# Mutating a minibinder against a Prevotellaceae lipocalin-like domain-containing protein

Target: MTSALMFSSCTLESSDNGDLDGFWHLESVDTLATGKTEDFSQRYVFWGVEHKLIAVKETDTNREKFYFRFEQTGDSLKITQVYKNHWHQDQGEEGGDIPVDELSDDLQHYGINALPEGFKKEALSGSKMILKSKTVRLKFKKF

Starting minibinder: MSFEFSLEEIKKAIKEIKEKAKKKGYSSESELISLVIKIAKNLAKKGNYEKTAIVLLFALDIL

The two are predicted to dock like this:
């Protein structure tokens, strides 16, 4: 009985998010209100997606990392919760998730402009992702 | 800035990533790190050491 669940977890836990799973390089950000496009292709901003987590960071900078919880439908991706410093690794009394309740420059740099944030999936394949919120359009390529 | 790792630096980074992930225990972040290591190894097999370094540095940054 209980062993069947452990067996299932060993074989059935992978790739439940379909094409969303993977390591995505942010290529550009359109600001919808102005029509401006910012080129991110020479930056190293990534969204890493696996199971119930999205991890975001700009590599080799001091910008903050974040972790997203999310829900997905056929046409939408909703960022339901944002966290930072949820690791309790050797920082003494800092433990557990630290929820993010307010936007910051770093969070907006990663394409999040509301808490919670909602995206329409304008494109999603094994190599390309385009997410449109009320404020921005994010274009990614699979790295 | 150019991201270049030697093969030895790649091995060292992977070992460090695995040790840090183990310290965090069983979590969704550990599974993401395993995915990132898999991607890095595939890029290294194809000889793309610059992208390999970028992927490994991301993993170190999120740990």
């Amino acid at each position: 009985m209980t062993s069947a669940l452990m067996f299932s977890s060993c074989t059935l836990e992978s790739s439940d998010n379909g094409d969303l799973d993977g390591f995505w390089h942010l290529e550009s950000v359109d600001t919808l209100a102005t029509g401006k496009t910012e080129d991110f292709s020479q930056r190293y901003v990534f969204w890493g997606v696996e199971h119930k987590l999205i991890a975001v960071k700009e590599t080799d900078t001091n910008r903050e990392k974040f972790y997203f919880r999310f829900e997905q439908t056929g046409d939408s991706l909703k960022i339901t919760q944002v966290y930072k410093n949820h690791w309790h690794q050797d920082q003494g009394e800092e433990g557990g998730d630290i929820p993010v309740d307010e936007l910051s420059d770093d969070l907006q740099h990663y394409g999040i402009n509301a808490l919670p944030e909602g995206f329409k999936k304008e494109a999603l394949s094994g190599s390309k992702m385009i997410l449109k919120s009320k404020t921005v359009r994010l274009k990614f390529k699979k790295f | 800035m150019s991201f270049e790792f030697s093969l030895e630096e790649i091995k060292k980074a992977i070992k460090e990533i695995k040790e840090k992930a183990k310290k965090k225990g069983y979590s969704s972040e550990s599974e993401l790190i395993s995915l990132v290591i898999k991607i890095a190894k595939n890029l290294a097999k194809k000889g793309n050491y610059e992208k390999t370094a970028i992927v490994l540095l991301f993993a170190l940054d999120i740990l």

All structures and outcomes here were computed, and none was confirmed by experiment.

## I39F and I54W

Per the model, I39F with I54W moved binding neither up nor down from the starting design, which remained the running best. In binder helix 2, F39 kept target F23 and added G22, G48 and V49; in helix 3, W54 added target T59 to Y44, F46 and F143. The pose shifted and contacts were lost elsewhere, perhaps offsetting the larger rings' reach.

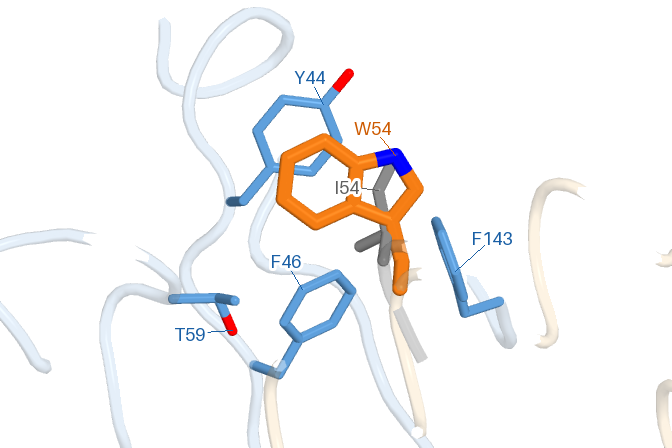
I54W near target Y44, F46, T59 and F143, with the old side chain gray, the new orange and target residues blue. The close-ups each come from a single predicted structure, whose polar contacts are dashed; some don't hold up in repeat predictions, and the text doesn't count them.

## E29D and L63V

The E29D and L63V variant was predicted to bind about as strongly as the running best, and was not kept. The shorter D29, in helix 2, traded contact with target Y67 for a hydrogen bond to H86. The binder's C-terminal residue only grazed the target as either leucine or valine.

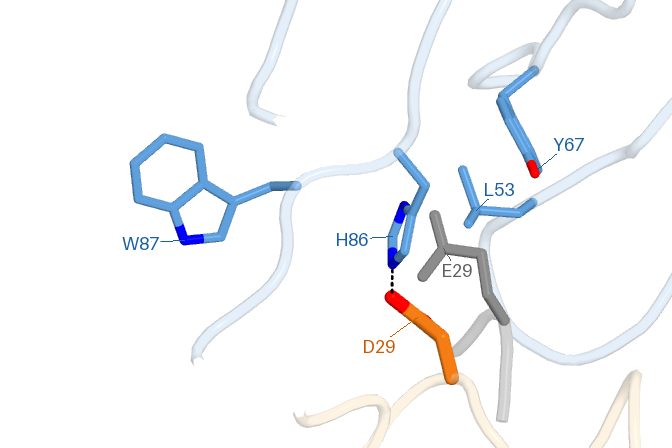
E29D near target Y67, H86 and W87.

## S28E and E29Q

Versus the running best, S28E with E29Q was predicted to bind better, and both were carried forward. In helix 2, S28 had rested against target L53, whereas E28 formed a salt bridge with target R69. Q29 stayed against target Y67 and added a hydrogen bond to it. Either new polar interaction could have helped.

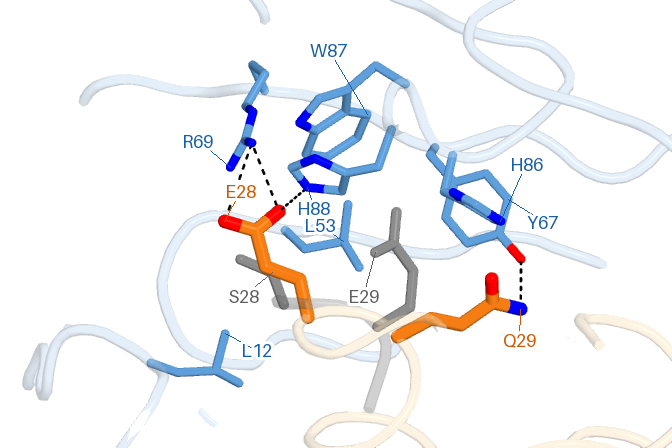
S28E and E29Q near target L53, Y67 and R69.

## S27G and E31R

The modelled effect of S27G with E31R on binding was an improvement, making this the running best. Loop position 27 had no persistent target contact as either residue. In helix 2, E31 had touched target H51; R31 also hydrogen-bonded to it and formed a salt bridge with target E50. Reversing the charge beside that acid plausibly helped, although glycine might have eased the turn.

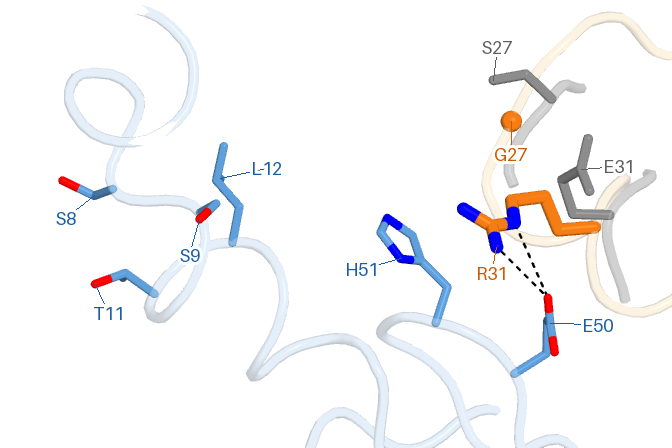
S27G and E31R, with target E50 and H51.

## R31Q and D61E

With R31Q and D61E, predicted binding stayed about level, and neither was kept. Q31 still touched target H51 but lost the hydrogen bond and the E50 salt bridge. In helix 3, E61 preserved the salt bridge to target K57 and reached T59, but came close to the like-charged D60. Unless E61 compensated, arginine's bonds were dispensable.

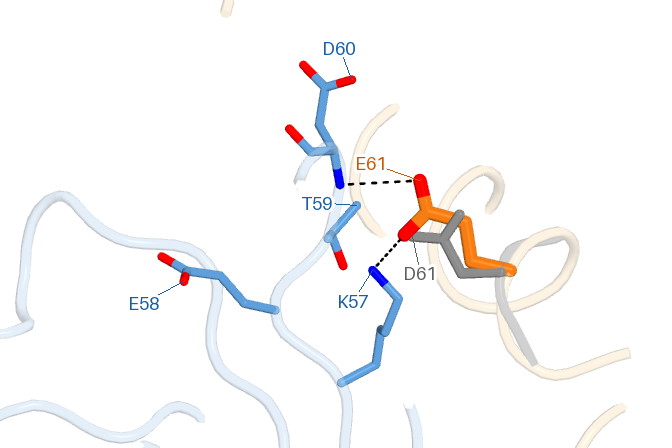
D61E near target K57, T59 and D60.

## F58A and I62L

The F58A and I62L variant was expected to bind far less strongly, and was dropped. In helix 3, F58 had lain against target F23, F46, A55 and K57; alanine lost the last two while touching T59. L62 lost target A55 but added a backbone hydrogen bond to K65. Removing a large ring from a hydrophobic patch seemed the likelier cause.

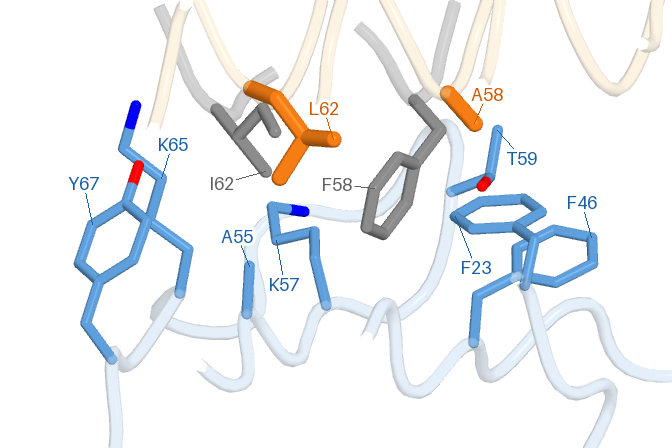
F58A and I62L near target F23, F46, A55, K57 and K65.

## K24R and R31E

Versus the running best, K24R with R31E was modelled to bind worse, and was discarded. R24, in helix 1, lay against target W87 just as lysine had. E31 kept the hydrogen bond to target H51 but put a negative charge beside E50. Since uncharged Q31 had been tolerated, repulsion was a better explanation than the missing salt bridge alone.

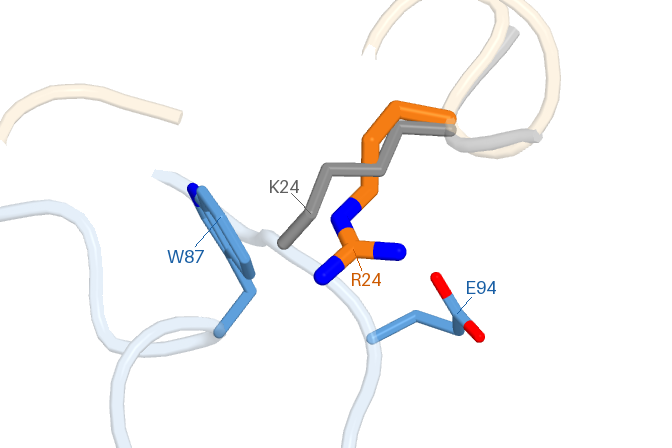
K24R with target W87 and E94, the old binder laid onto the new pose.

## A13L and E28S

The predicted effect of A13L with E28S was a reduction in binding, so the running best stood. Position 13, in helix 1, had no lasting target contact before or after. E28 had lain along target K52 and L53 and paired with R69, whereas serine merely brushed L53. That pointed to the glutamate, though an indirect effect of L13 remained possible.

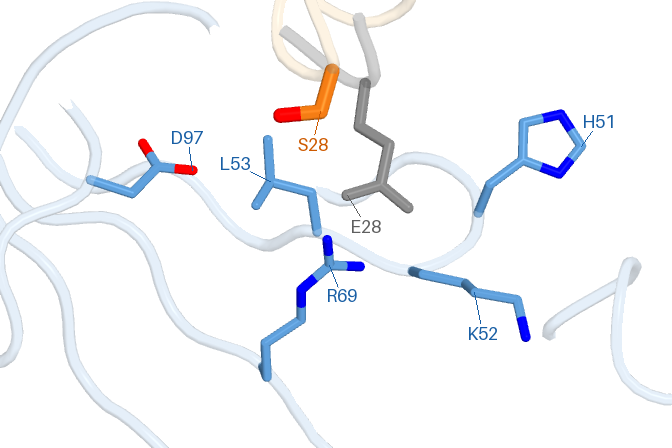
E28S near target K52, L53 and R69.

## E28Q and L32K

Per the model, E28Q with L32K moved binding sharply downward, and the variant was set aside. Q28 held none of the glutamate's contacts. L32, in helix 2, had nestled among target G48, V49, E50, L53, A55 and Y67. Lysine kept only L53 and Y67, reaching instead for a hydrogen bond to N85 and a salt bridge with D97. These apparently could not replace the lost packing and R69 pairing.

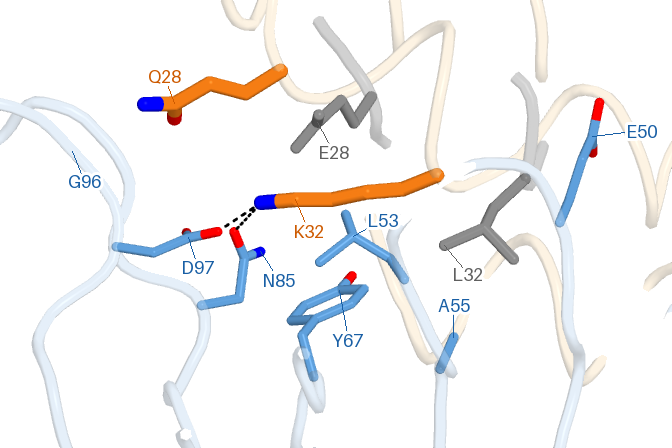
E28Q and L32K near target L53, Y67, N85 and D97.

## I54W and L63F

The I54W and L63F variant was predicted to bind much less strongly, and was not adopted. W54 added target T59 and F143 to Y44 and F46. F63 stayed against target W87 but lost the backbone hydrogen bond to K65, and binder D61 lost its salt bridge to target K57. W54 had appeared in a neutral variant earlier, so F63 or the changed background may have mattered.

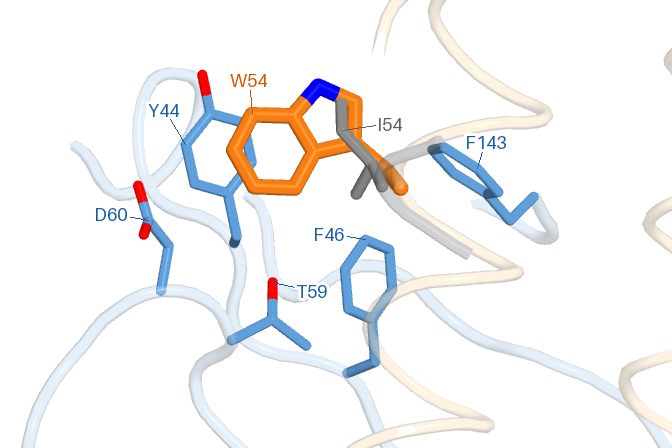
I54W near target Y44, F46, T59 and F143.

## E28A and I54F

Versus the running best, E28A with I54F was computed to bind far worse, and both were dropped. Alanine gave up target K52, L53 and R69. F54 kept target Y44 but exchanged F46 for the acidic D60, a poorer partner for a phenyl ring, while binder F3 lost both Y44 and D60. Either mutation could have been responsible.

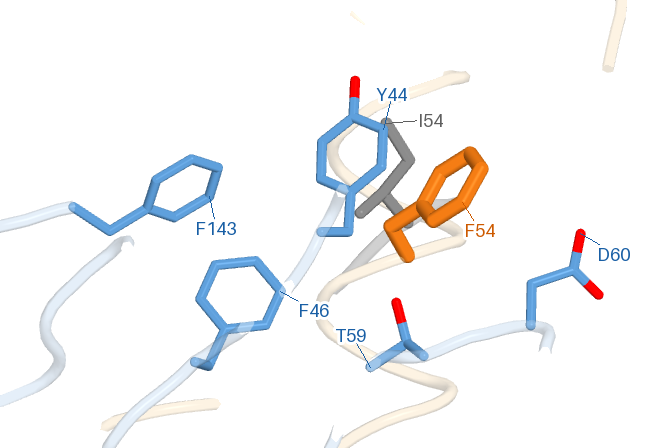
I54F near target Y44, F46 and D60.

## L32I and L63V

The modelled effect of L32I with L63V on binding was neutral, leaving the running best unchanged. I32 lost target G48, V49 and E50 but held L53, A55 and Y67, and V63 kept target W87 without the K65 hydrogen bond. Staying hydrophobic at position 32 seemed to matter more than preserving every contact.

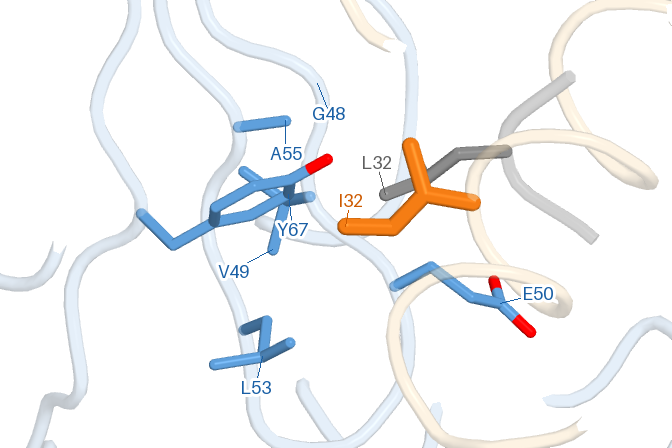
L32I near target L53, A55 and Y67.

## Q29E and L63F

After Q29E and L63F, predicted binding moved downward, and neither was retained. E29 kept target L53, Y67 and W87 and gained a hydrogen bond to the H88 backbone. F63 again lost the bond to target K65, but so had the tolerated V63. Binder L32 slipped off target L53 and Y67, yet the contacts offered no clear explanation.

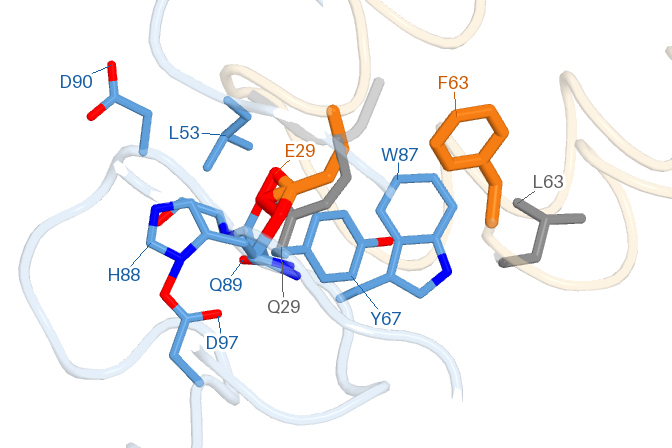
Q29E and L63F near target Y67, W87 and H88.

## A21V and I62L

The A21V and I62L variant was predicted to bind more strongly, and became the running best. In helix 1, alanine had only skimmed target W87, whereas valine sat against it. L62 kept target A55, added K65, and moved its backbone hydrogen bond from Y67 to K65. Better hydrophobic fit at either site could explain the gain, and L62's presence here further implicated F58A in the earlier loss.

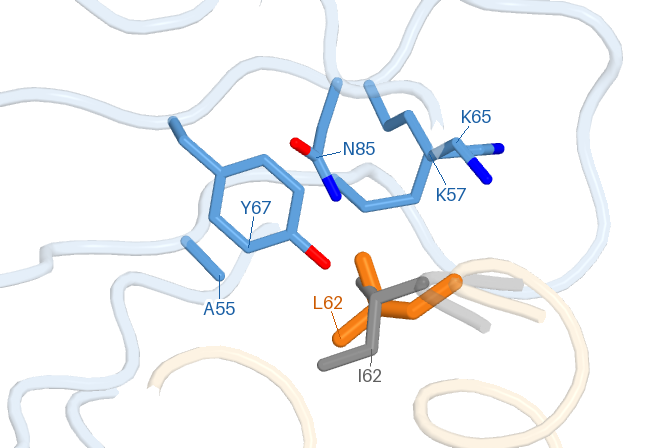
I62L near target A55, K65 and Y67.

## Q29E and V36H

Versus the running best, Q29E with V36H was predicted to bind far worse, and was discarded. E29 kept target Y67 and W87, adding H86 and a hydrogen bond to the W87 backbone. H36, in helix 2, still met target F23, but with a bulkier, polar ring that probably suited it less than valine. The acid at 29 may also have contributed.

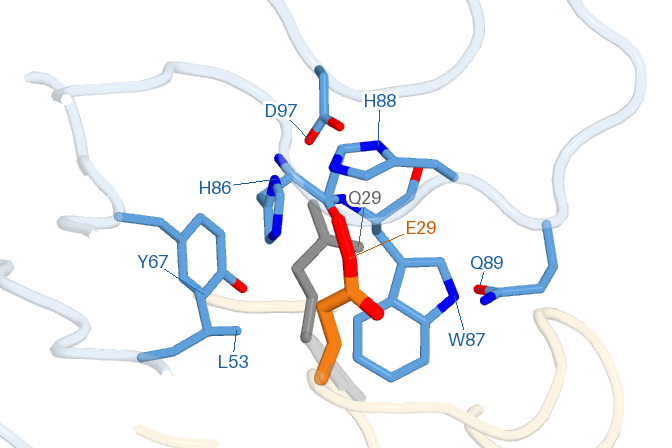
Q29E near target Y67, H86 and W87.

## F3H and F58L

The computed effect of F3H with F58L was a large reduction in binding, and neither was kept. In the N-terminal loop, F3 had covered target Y44 and D60, while histidine found no stable partner. L58 kept target F23, F46 and K57 but lost A55. As with alanine, a smaller residue probably filled this patch poorly, though H3 could share the blame.

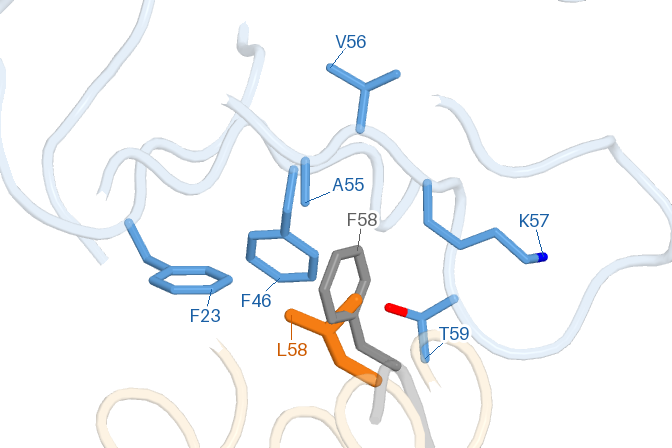
F58L near target F23, F46, A55 and K57.

## What the predictions favor

The best design carried A21V, S27G, S28E, E29Q, E31R and I62L. It was predicted to bind far better than the start, with a confidently modelled interface.

Final sequence: MSFEFSLEEIKKAIKEIKEKVKKKGYGEQSRLISLVIKIAKNLAKKGNYEKTAIVLLFALDLL

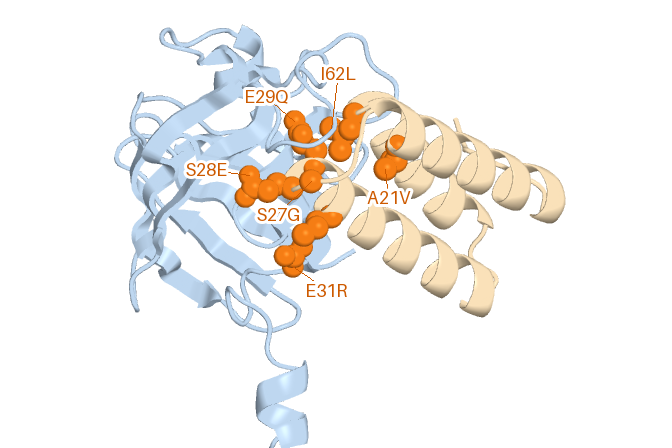
The final complex, target pale blue and binder pale orange, with mutated side chains as orange spheres.

Because mutations came in pairs, each positional preference is an inference. The predictions favor a hydrophobic center: binder F58 over target F23, F46 and A55, leucine or isoleucine at 32 against L53 and A55, V36 against F23, and I54 against Y44 and F46. Nonpolar binder residues extend this surface, with F3 at target Y44, V21 at W87 and L62 at A55 and K65.

Around that center, the model favors complementary charges: binder E28 opposite target R69, arginine or at least a non-acidic residue at 31 beside target E50, and an acid at 61 facing target K57. Uncharged Q29 appears to suit target Y67 and W87.

The changes to avoid are those that accompanied weaker predicted binding: shrinking F58, removing the acid at 28, returning glutamate to 29 or 31, placing polar residues at 3, 32 or 36, and putting phenylalanine at 63. Larger rings at 54 brought no predicted gain.